# Shaping an antibody Fv against a cellobiose-specific IIA component

The target is the phosphotransferase system cellobiose-specific component IIA from Halobacteroidaceae.

Target sequence: MSQQVNLNKVAFNITLHGGNAKDLAHDALKAAKEGNNERAENLLEEAREEFNKGHEVQSQAMKQDDKEDKVYTNMLLAHAMDHLMAAKSEMVLIEELIELHQKVEG

Starting Fv, numbered sequentially along each chain: VH: EVQLQQSGAELVKPGASVKLSCTSSGFTSTYAVIQWVKQRPEEGLEWIGRIRTVNGNTKYDPKFQGKATITVDTSSNTAYLQLNSLTSEDTALYYCTRIEYLRYKEVNYWGQGTLVTVSA VL: DIQMTQSPASLSASVGETVTITCRASGNIKNLLSWFQQKQGKSPQLLVYSASKLADGVPSRFSGSGSGTQYSLKINSLQPEDFGTYYCQHSRVFPKTFGGGTKLEIK

Predicted complex (target, then binder):
Amino acid sequence: MSQQVNLNKVAFNITLHGGNAKDLAHDALKAAKEGNNERAENLLEEAREEFNKGHEVQSQAMKQDDKEDKVYTNMLLAHAMDHLMAAKSEMVLIEELIELHQKVEG
Amino acid sequence: EVQLQQSGAELVKPGASVKLSCTSSGFTSTYAVIQWVKQRPEEGLEWIGRIRTVNGNTKYDPKFQGKATITVDTSSNTAYLQLNSLTSEDTALYYCTRIEYLRYKEVNYWGQGTLVTVSA
Amino acid sequence: DIQMTQSPASLSASVGETVTITCRASGNIKNLLSWFQQKQGKSPQLLVYSASKLADGVPSRFSGSGSGTQYSLKINSLQPEDFGTYYCQHSRVFPKTFGGGTKLEIK
């Protein structure tokens, strides 16, 4: 019961930071399309920090499992980790799209 | 509320250098742009350049390239403007201004200005 | 570089009147234009960003409009506290140049 609640809280935090990172990256792309490169760069830097927070939560949870020589997960945590990796993949592509827009628009 | 406090007035001789400071206080974003703006007596506003607080990257108006150097110390939340080889043309009020790009809005704060007087 | 031409250079109006200040850019600035108010002896303050978005705390009697190279700041129902100098600034490219300013005097 308490272990399941702890895993759900970990999953919530990973999902929160992953979602924030993805949203900020999309906002950065929108700013770049409008020519506002200053705003785009700031939003990208904020997106990277949000992803790093989510990744840190995931890494701490994995380190705790290693110390106990056990693997603790549930469907919600597994889904949250997938969302975080999807957010990272999306951010990488968005950064390339921003760079392309800057080269085309000058 | 964010507040920007600038250093005090400077009276300097031609050919000297001066370094002005701008300290941000309050609940600040780690992702900000600090800009410096010049206003000569009875004249308009002139953009000098800007620095990104997170990585220290700068951009300058070409007219100020070599004249001005903008730096930031993130540990003290302080930006600096160094002006070199001062002449009477550099006598002006110098403002720092801080831009924070929030998700749904842009916020802009101004310091109180620092008067630099270049006199023989 | 993109140059900003601001007009008029000065303007006198009575309390309650509506005034309009314009800025023309030498190139398309894609609505990346801000308006600032500077009262006598004070720092400039942001009124409008992104051409039409009001900064926090700015009264709704202020409005910005425009696109491309032509932009305007409108002040409805002018109040005594509105006198001062108004500046536009673009942020499309570097350098981020200001307009020459408009001094608004209340009759």

All structures and outcomes described here are computed predictions for the binding interface, not measurements.

## The heavy loops and light CDR1

In simulations of the complex, the heavy Leu102Asp variant binds less favorably than the starting design. The leucine's backbone hydrogen-bonds to target Arg39, but the aspartate variant cannot be placed reliably, so there are no new contacts to compare. A negative charge here may sit poorly against so acidic a surface. The starting sequence remains the working design.

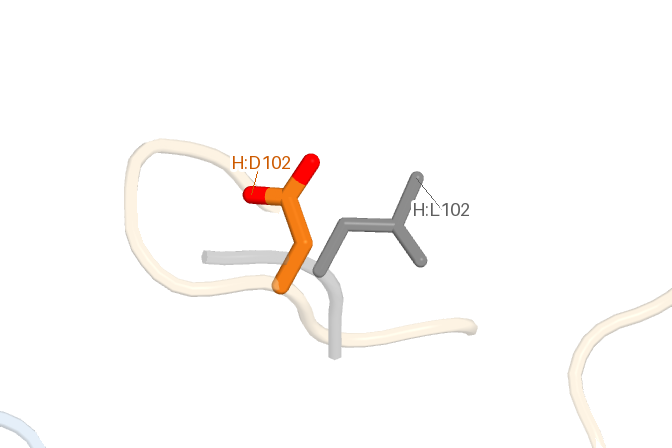
Heavy Leu102Asp, with the old side chain gray and the new one orange; target residues, blue in close-ups, are too distant to appear here. In every panel, a dashed line is a polar contact in that particular model; the text follows the consensus of the predictions, so the two can differ.

Heavy Tyr31Phe probably makes a better binder, according to the prediction. Both rings lie against target Glu45, Glu46 and Glu49, and the phenylalanine adds a backbone hydrogen bond to target Asn42. Glutamate has a nonpolar stem beneath its charged tip, and a ring without a hydroxyl may settle onto those stems more comfortably. The substitution is carried forward.

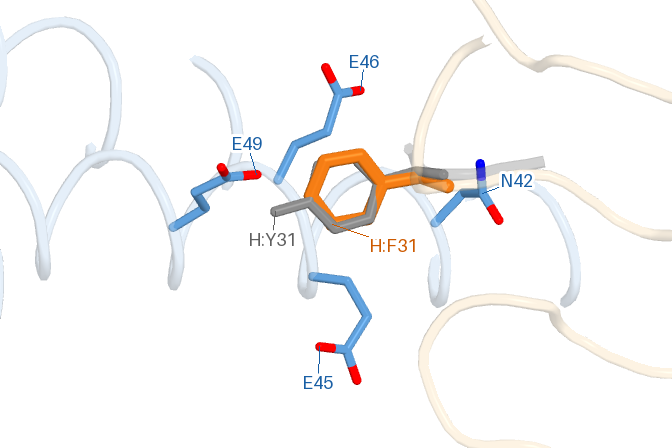
Heavy Tyr31Phe beside target Asn42, Glu45, Glu46 and Glu49.

Light Leu32Val: a better predicted binder. Valine rests on the target's Gly35 and Asn36 loop, as leucine does, and the gains appear elsewhere. Light Arg92 now meets target Gly35 and forms a salt bridge with Glu105, while heavy Arg52 packs against target Glu45. The shorter side chain may let its neighbors approach more closely. Light Val32 joins the working design.

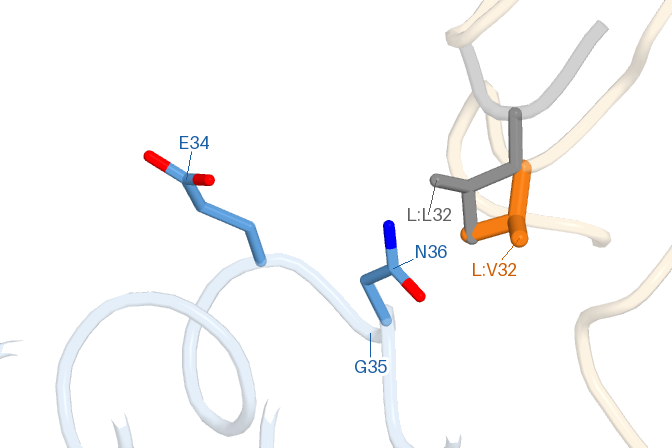
Light Leu32Val with target Glu34, Gly35 and Asn36.

## The heavy and light CDR3 loops

With heavy Tyr101Ile, computed binding is diminished. Isoleucine touches the same target residues as tyrosine: Glu38, Arg39 and Asn42. However, heavy Arg52 loses its hydrogen bond to the target Glu38 backbone and its packing on Glu45, and light Phe94 leaves target Glu38 as heavy Val33 reaches it. A branched side chain may support this arrangement less well than a flat ring, and tyrosine stays.

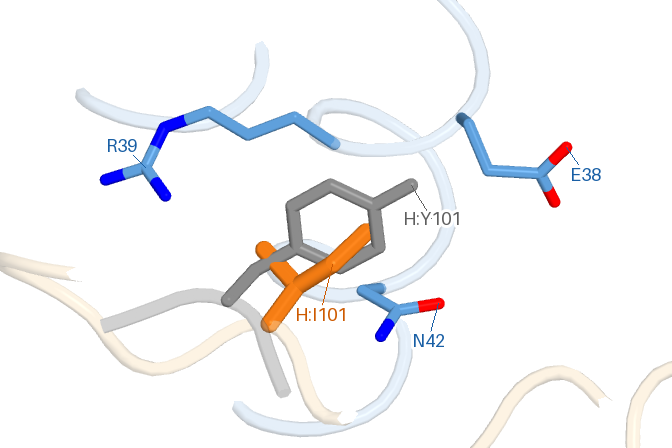
Heavy Tyr101Ile against target Glu38, Arg39 and Asn42.

If the working design takes light Arg92Asn, it is expected to bind less strongly. Asparagine hydrogen-bonds to the backbone of target Gly35 and, through its own backbone, to target Asn37. It gives up arginine's packing on target Gly35 and salt bridge to Glu105, and light Lys30 loses its bond to the target Lys33 backbone. The new bonds apparently cannot replace a long, charged side chain, so arginine is kept.

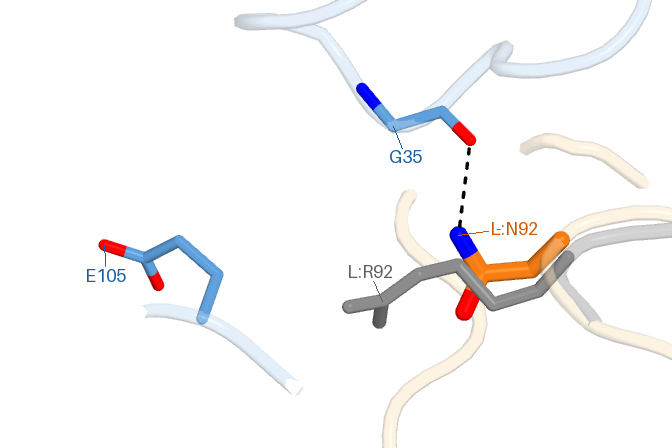
Light Arg92Asn with target Gly35 and Glu105.

The simulated heavy Tyr101Gln variant binds far less favorably than the working design. Glutamine still touches target Arg39 and hydrogen-bonds to Asn42, but it no longer covers Glu38. That target glutamate also loses packing from light Phe94 and Lys96, along with its backbone bond to heavy Arg52. New contacts, from heavy Val33 to target Glu38 and heavy Arg52 to target Glu41, do not compensate. A flexible amide seems a poor stand-in for the ring, and it is dropped.

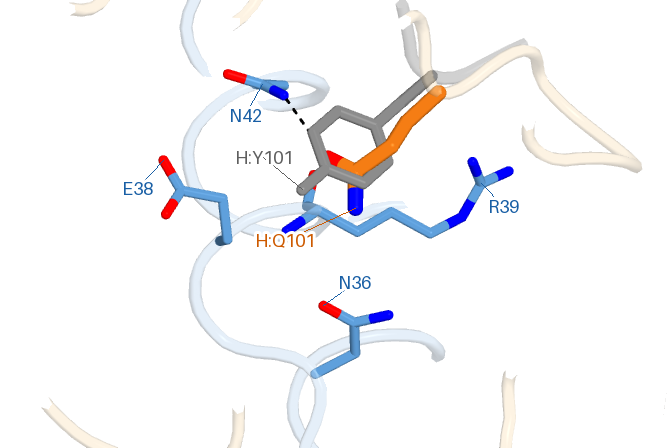
Heavy Tyr101Gln among target Asn36, Glu38, Arg39 and Asn42.

## Along the acidic helix and its neighboring loop

Heavy Thr30Lys, Val33Ile and Tyr104Asp together probably give a better binder in the model. Threonine has no lasting contact, whereas lysine lies against target Glu49 and forms a salt bridge with it. Isoleucine packs against target Glu38, which valine only grazes in the working design. Heavy position 104 just brushes target Arg39 either way.

There are costs: heavy Arg52 loses its packing and salt bridge with target Glu45, and heavy Leu102 its backbone bond to target Arg39. The new charge pair and fuller packing are plausible sources of the gain, but no substitution is tested alone. All three enter the working design.

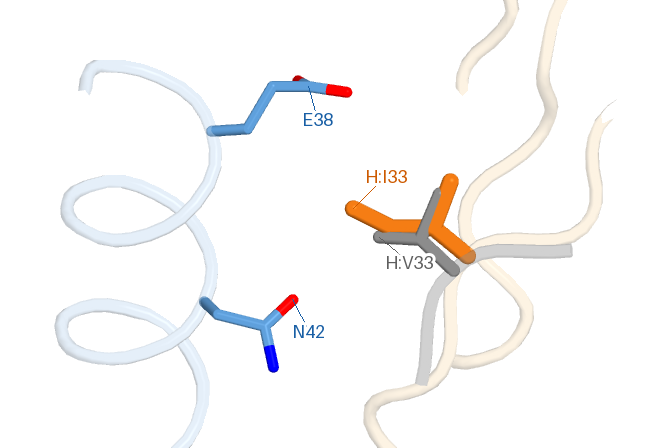
Heavy Val33Ile beside target Glu38 and Asn42.

Light Arg92Lys: essentially no change in predicted binding. Lysine keeps the contact with target Gly35 and the salt bridge to Glu105, and adds a backbone hydrogen bond to target Asn37. Set beside the asparagine result, this suggests that reach and positive charge are what matter. The working design retains arginine.

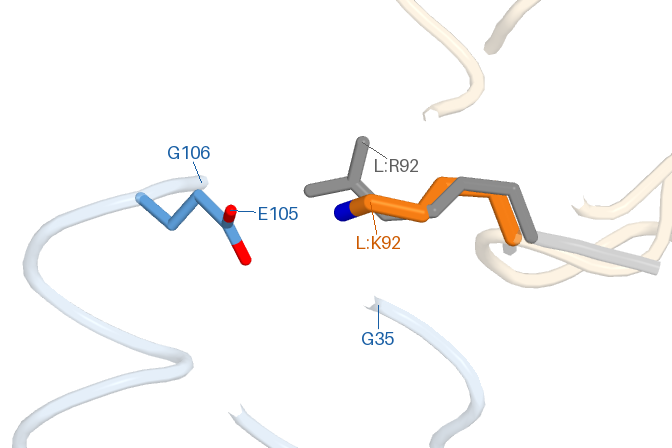
Light Arg92Lys with target Gly35, Glu105 and Gly106.

In the heavy Asn57Lys mutant, modelled binding is preserved. Asparagine makes no stable contact, and lysine only skims target Glu41. Positive charge seems to add little when it finds no firm partner, even on an acidic target. The substitution is not adopted.

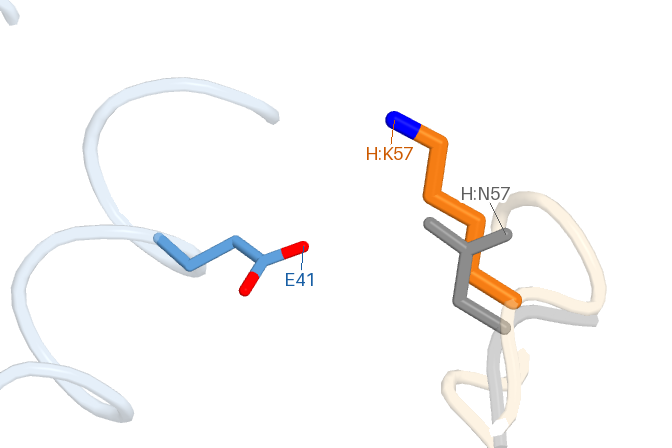
Heavy Asn57Lys near target Glu41.

Given light Val32Phe, the Fv is predicted to bind far less strongly. The ring reaches target Glu34 as well as Gly35 and Asn36, but other contacts give way. Light Lys30 loses its bond to the target Lys33 backbone, light Arg92 comes off target Gly35, and heavy Tyr101 comes off target Glu38. Bulk here probably props the partners apart, which fits the earlier gain from shortening leucine. Valine stays.

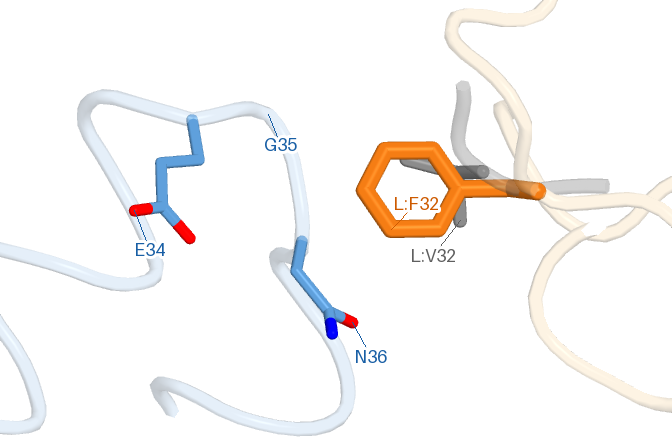
Light Val32Phe against target Glu34, Gly35 and Asn36.

## Around target Glu38 and Arg39

In simulation, a design combining heavy Ile33Leu, Arg52Gln and Tyr101Pro binds far less favorably. Leucine maintains the packing on target Glu38. Glutamine, however, gives up arginine's bonds to target Glu38 and Asn42 and only grazes the helix, while proline trades the ring's broad contact for a faint touch on target Asn42 and Glu46. Light Lys96 also stops packing on target Glu38, although heavy Leu102 and Arg103 gain contacts. Losing the ring is a likely contributor, but the effects are entangled, and none of these substitutions is kept.

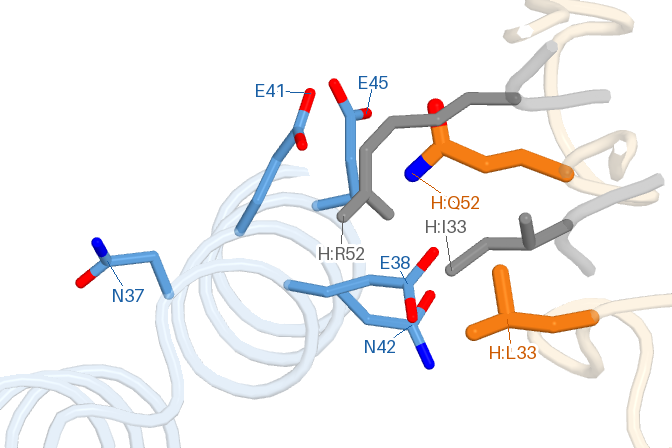
Heavy Arg52Gln and Ile33Leu with target Asn37, Glu38, Glu41, Asn42 and Glu45.

Heavy Asn108Tyr is probably a neutral change, as computed. Neither residue holds on to the target. Heavy Leu102 and Lys105 gain backbone hydrogen bonds to target Arg39, and heavy Arg103 a salt bridge to target Asp27, so the contacts do not explain why nothing improves. Asparagine remains.

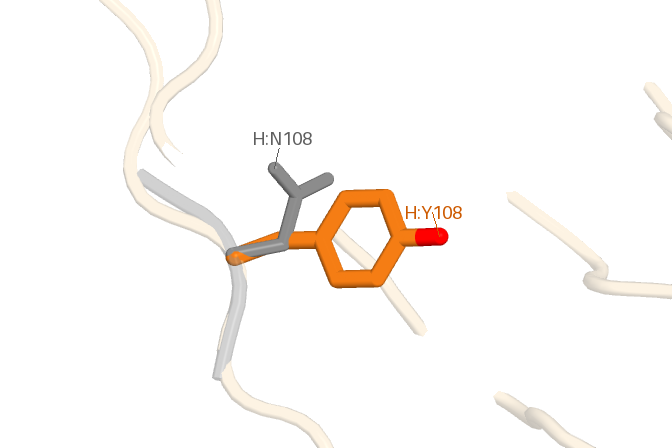
Heavy Asn108Tyr, with no target residue near enough to draw.

Heavy Arg52Asn: predicted binding is about the same. Arginine's contacts with target Glu38, Glu41 and Asn42 give way to a hydrogen bond with Glu45. Heavy Asn55, Tyr101 and Leu102 gain hydrogen bonds to target Glu41, Glu38 and Arg39, respectively. Meanwhile, heavy Phe31 loses its bond to target Asn42, and light Phe94 and Lys96 their packing on target Glu38. The network appears able to rearrange at little net cost, so a well-connected residue need not be essential. Arginine is retained.

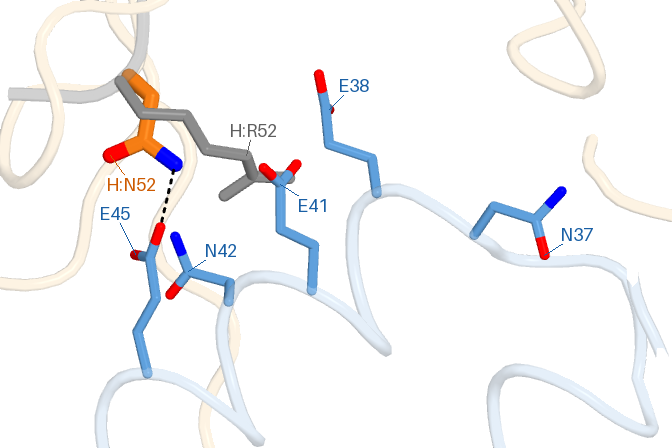
Heavy Arg52Asn with target Asn37, Glu38, Glu41, Asn42 and Glu45.

With heavy Ile33Leu alone, computed binding is preserved. Both isomers pack against target Glu38, and nothing else shifts. This suggests that the large loss in the earlier combination comes from heavy Arg52Gln, Tyr101Pro or both. The working design keeps isoleucine.

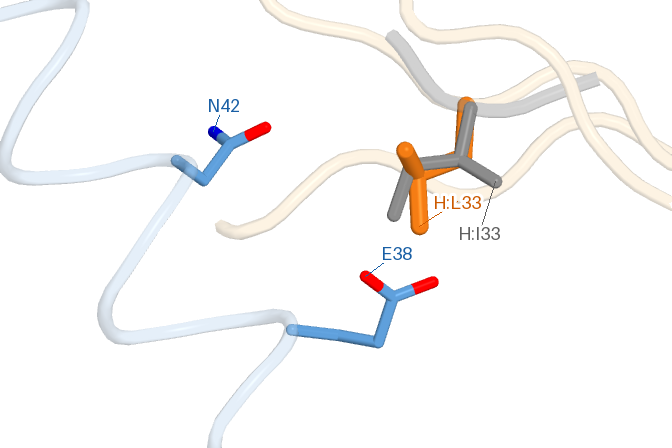
Heavy Ile33Leu beside target Glu38 and Asn42.

## The CDR1 edges and the center of the site

If heavy Lys30Thr, light Val32Leu and light Phe94Tyr are made together, the Fv is expected to bind less strongly. Threonine forfeits the packing and salt bridge at target Glu49, and leucine packs on target Asn36 but no longer Gly35. Tyrosine hydrogen-bonds to target Glu38 instead of packing on it, and that glutamate loses its salt bridge with heavy Arg52, though hydrogen bonds form elsewhere. Both reversions undo parts of earlier gains, so the tyrosine cannot be judged separately. The set is discarded.

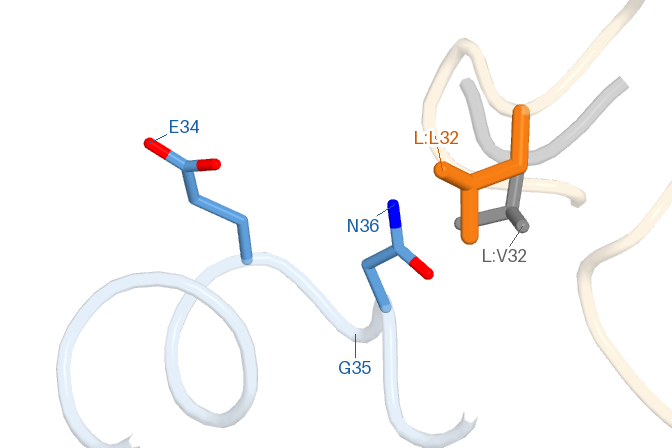
Light Val32Leu with target Glu34, Gly35 and Asn36.

In the simulated complex, heavy Asp104Asn binds about as favorably as the working design. Either side chain makes only glancing contact with target Arg39, so the negative charge seems to contribute little. Aspartate stays.

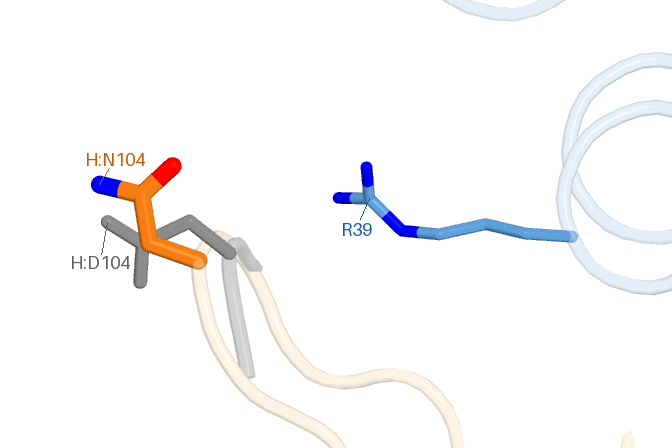
Heavy Asp104Asn near target Arg39.

Heavy Tyr101Phe is probably neutral for predicted binding. Phenylalanine covers target Glu38, Arg39 and Asn42 as tyrosine does, and light Arg92 gains a backbone bond to target Asn37. Alongside the isoleucine and glutamine results, this points to the aromatic ring as the useful feature and the hydroxyl as optional. Tyrosine is kept.

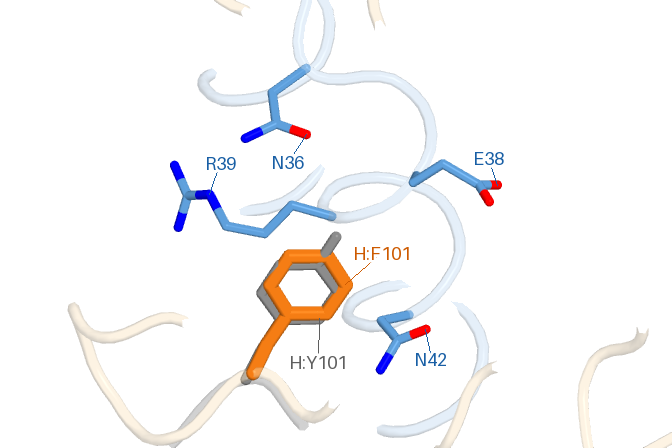
Heavy Tyr101Phe among target Asn36, Glu38, Arg39 and Asn42.

Heavy Phe31Lys and Asn55Phe with light Arg92Ala: a far worse predicted binder. These remove, respectively, the ring lying on the target's glutamates, an amide that hydrogen-bonds to target Glu45, and a salt bridge to target Glu105. No dependable arrangement of the complex emerges, so the new contacts are unknown and the loss cannot be assigned to any one substitution. The working design is unchanged.

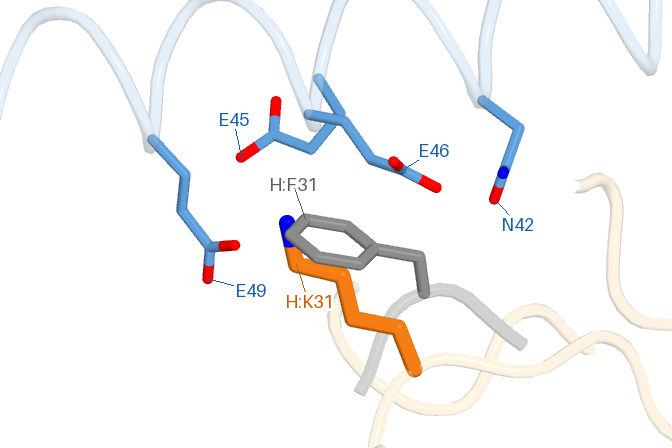
Heavy Phe31Lys with target Asn42, Glu45, Glu46 and Glu49.

## The whole interface

The best design carries heavy Thr30Lys, Tyr31Phe, Val33Ile and Tyr104Asp, plus light Leu32Val. It is predicted to bind far better than the starting design, with moderate confidence in the modelled interface.

Final sequence: VH: EVQLQQSGAELVKPGASVKLSCTSSGFTSKFAIIQWVKQRPEEGLEWIGRIRTVNGNTKYDPKFQGKATITVDTSSNTAYLQLNSLTSEDTALYYCTRIEYLRDKEVNYWGQGTLVTVSA VL: DIQMTQSPASLSASVGETVTITCRASGNIKNVLSWFQQKQGKSPQLLVYSASKLADGVPSRFSGSGSGTQYSLKINSLQPEDFGTYYCQHSRVFPKTFGGGTKLEIK

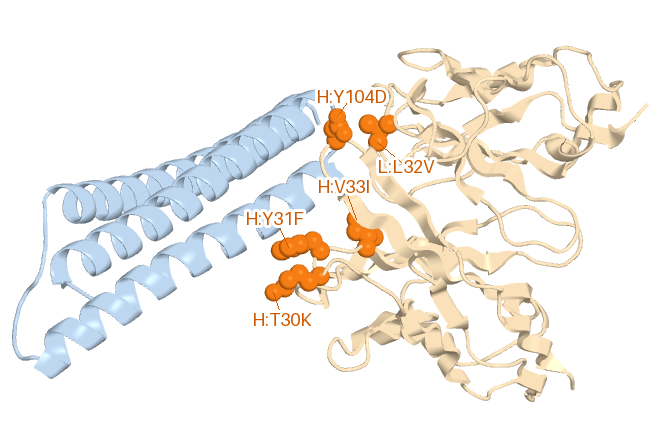
The final complex, with the target pale blue, the binder pale orange and the side chains that differ from the start as orange spheres.

The predictions favor aromatic rings against the target's acidic helix: phenylalanine at heavy 31, and tyrosine or phenylalanine at heavy 101. Target Glu38 is the hub, packed by isoleucine or leucine at heavy 33 and by light Phe94, and paired with heavy Arg50, heavy Arg52 and light Lys96, although heavy 52 also accepts asparagine. Heavy Val54 and Asn55 attend to target Glu45.

At the edges, the predictions favor a small valine at light 32 and long, positive side chains that reach a definite partner. That means arginine or lysine at light 92 for target Glu105, and probably lysine at heavy 30 for target Glu49. The substitutions tried alone at heavy 57, 104 and 108 make little difference. The predictions argue against bulk at light 32, a nonaromatic residue at heavy 101, a short neutral one at light 92 and aspartate at heavy 102.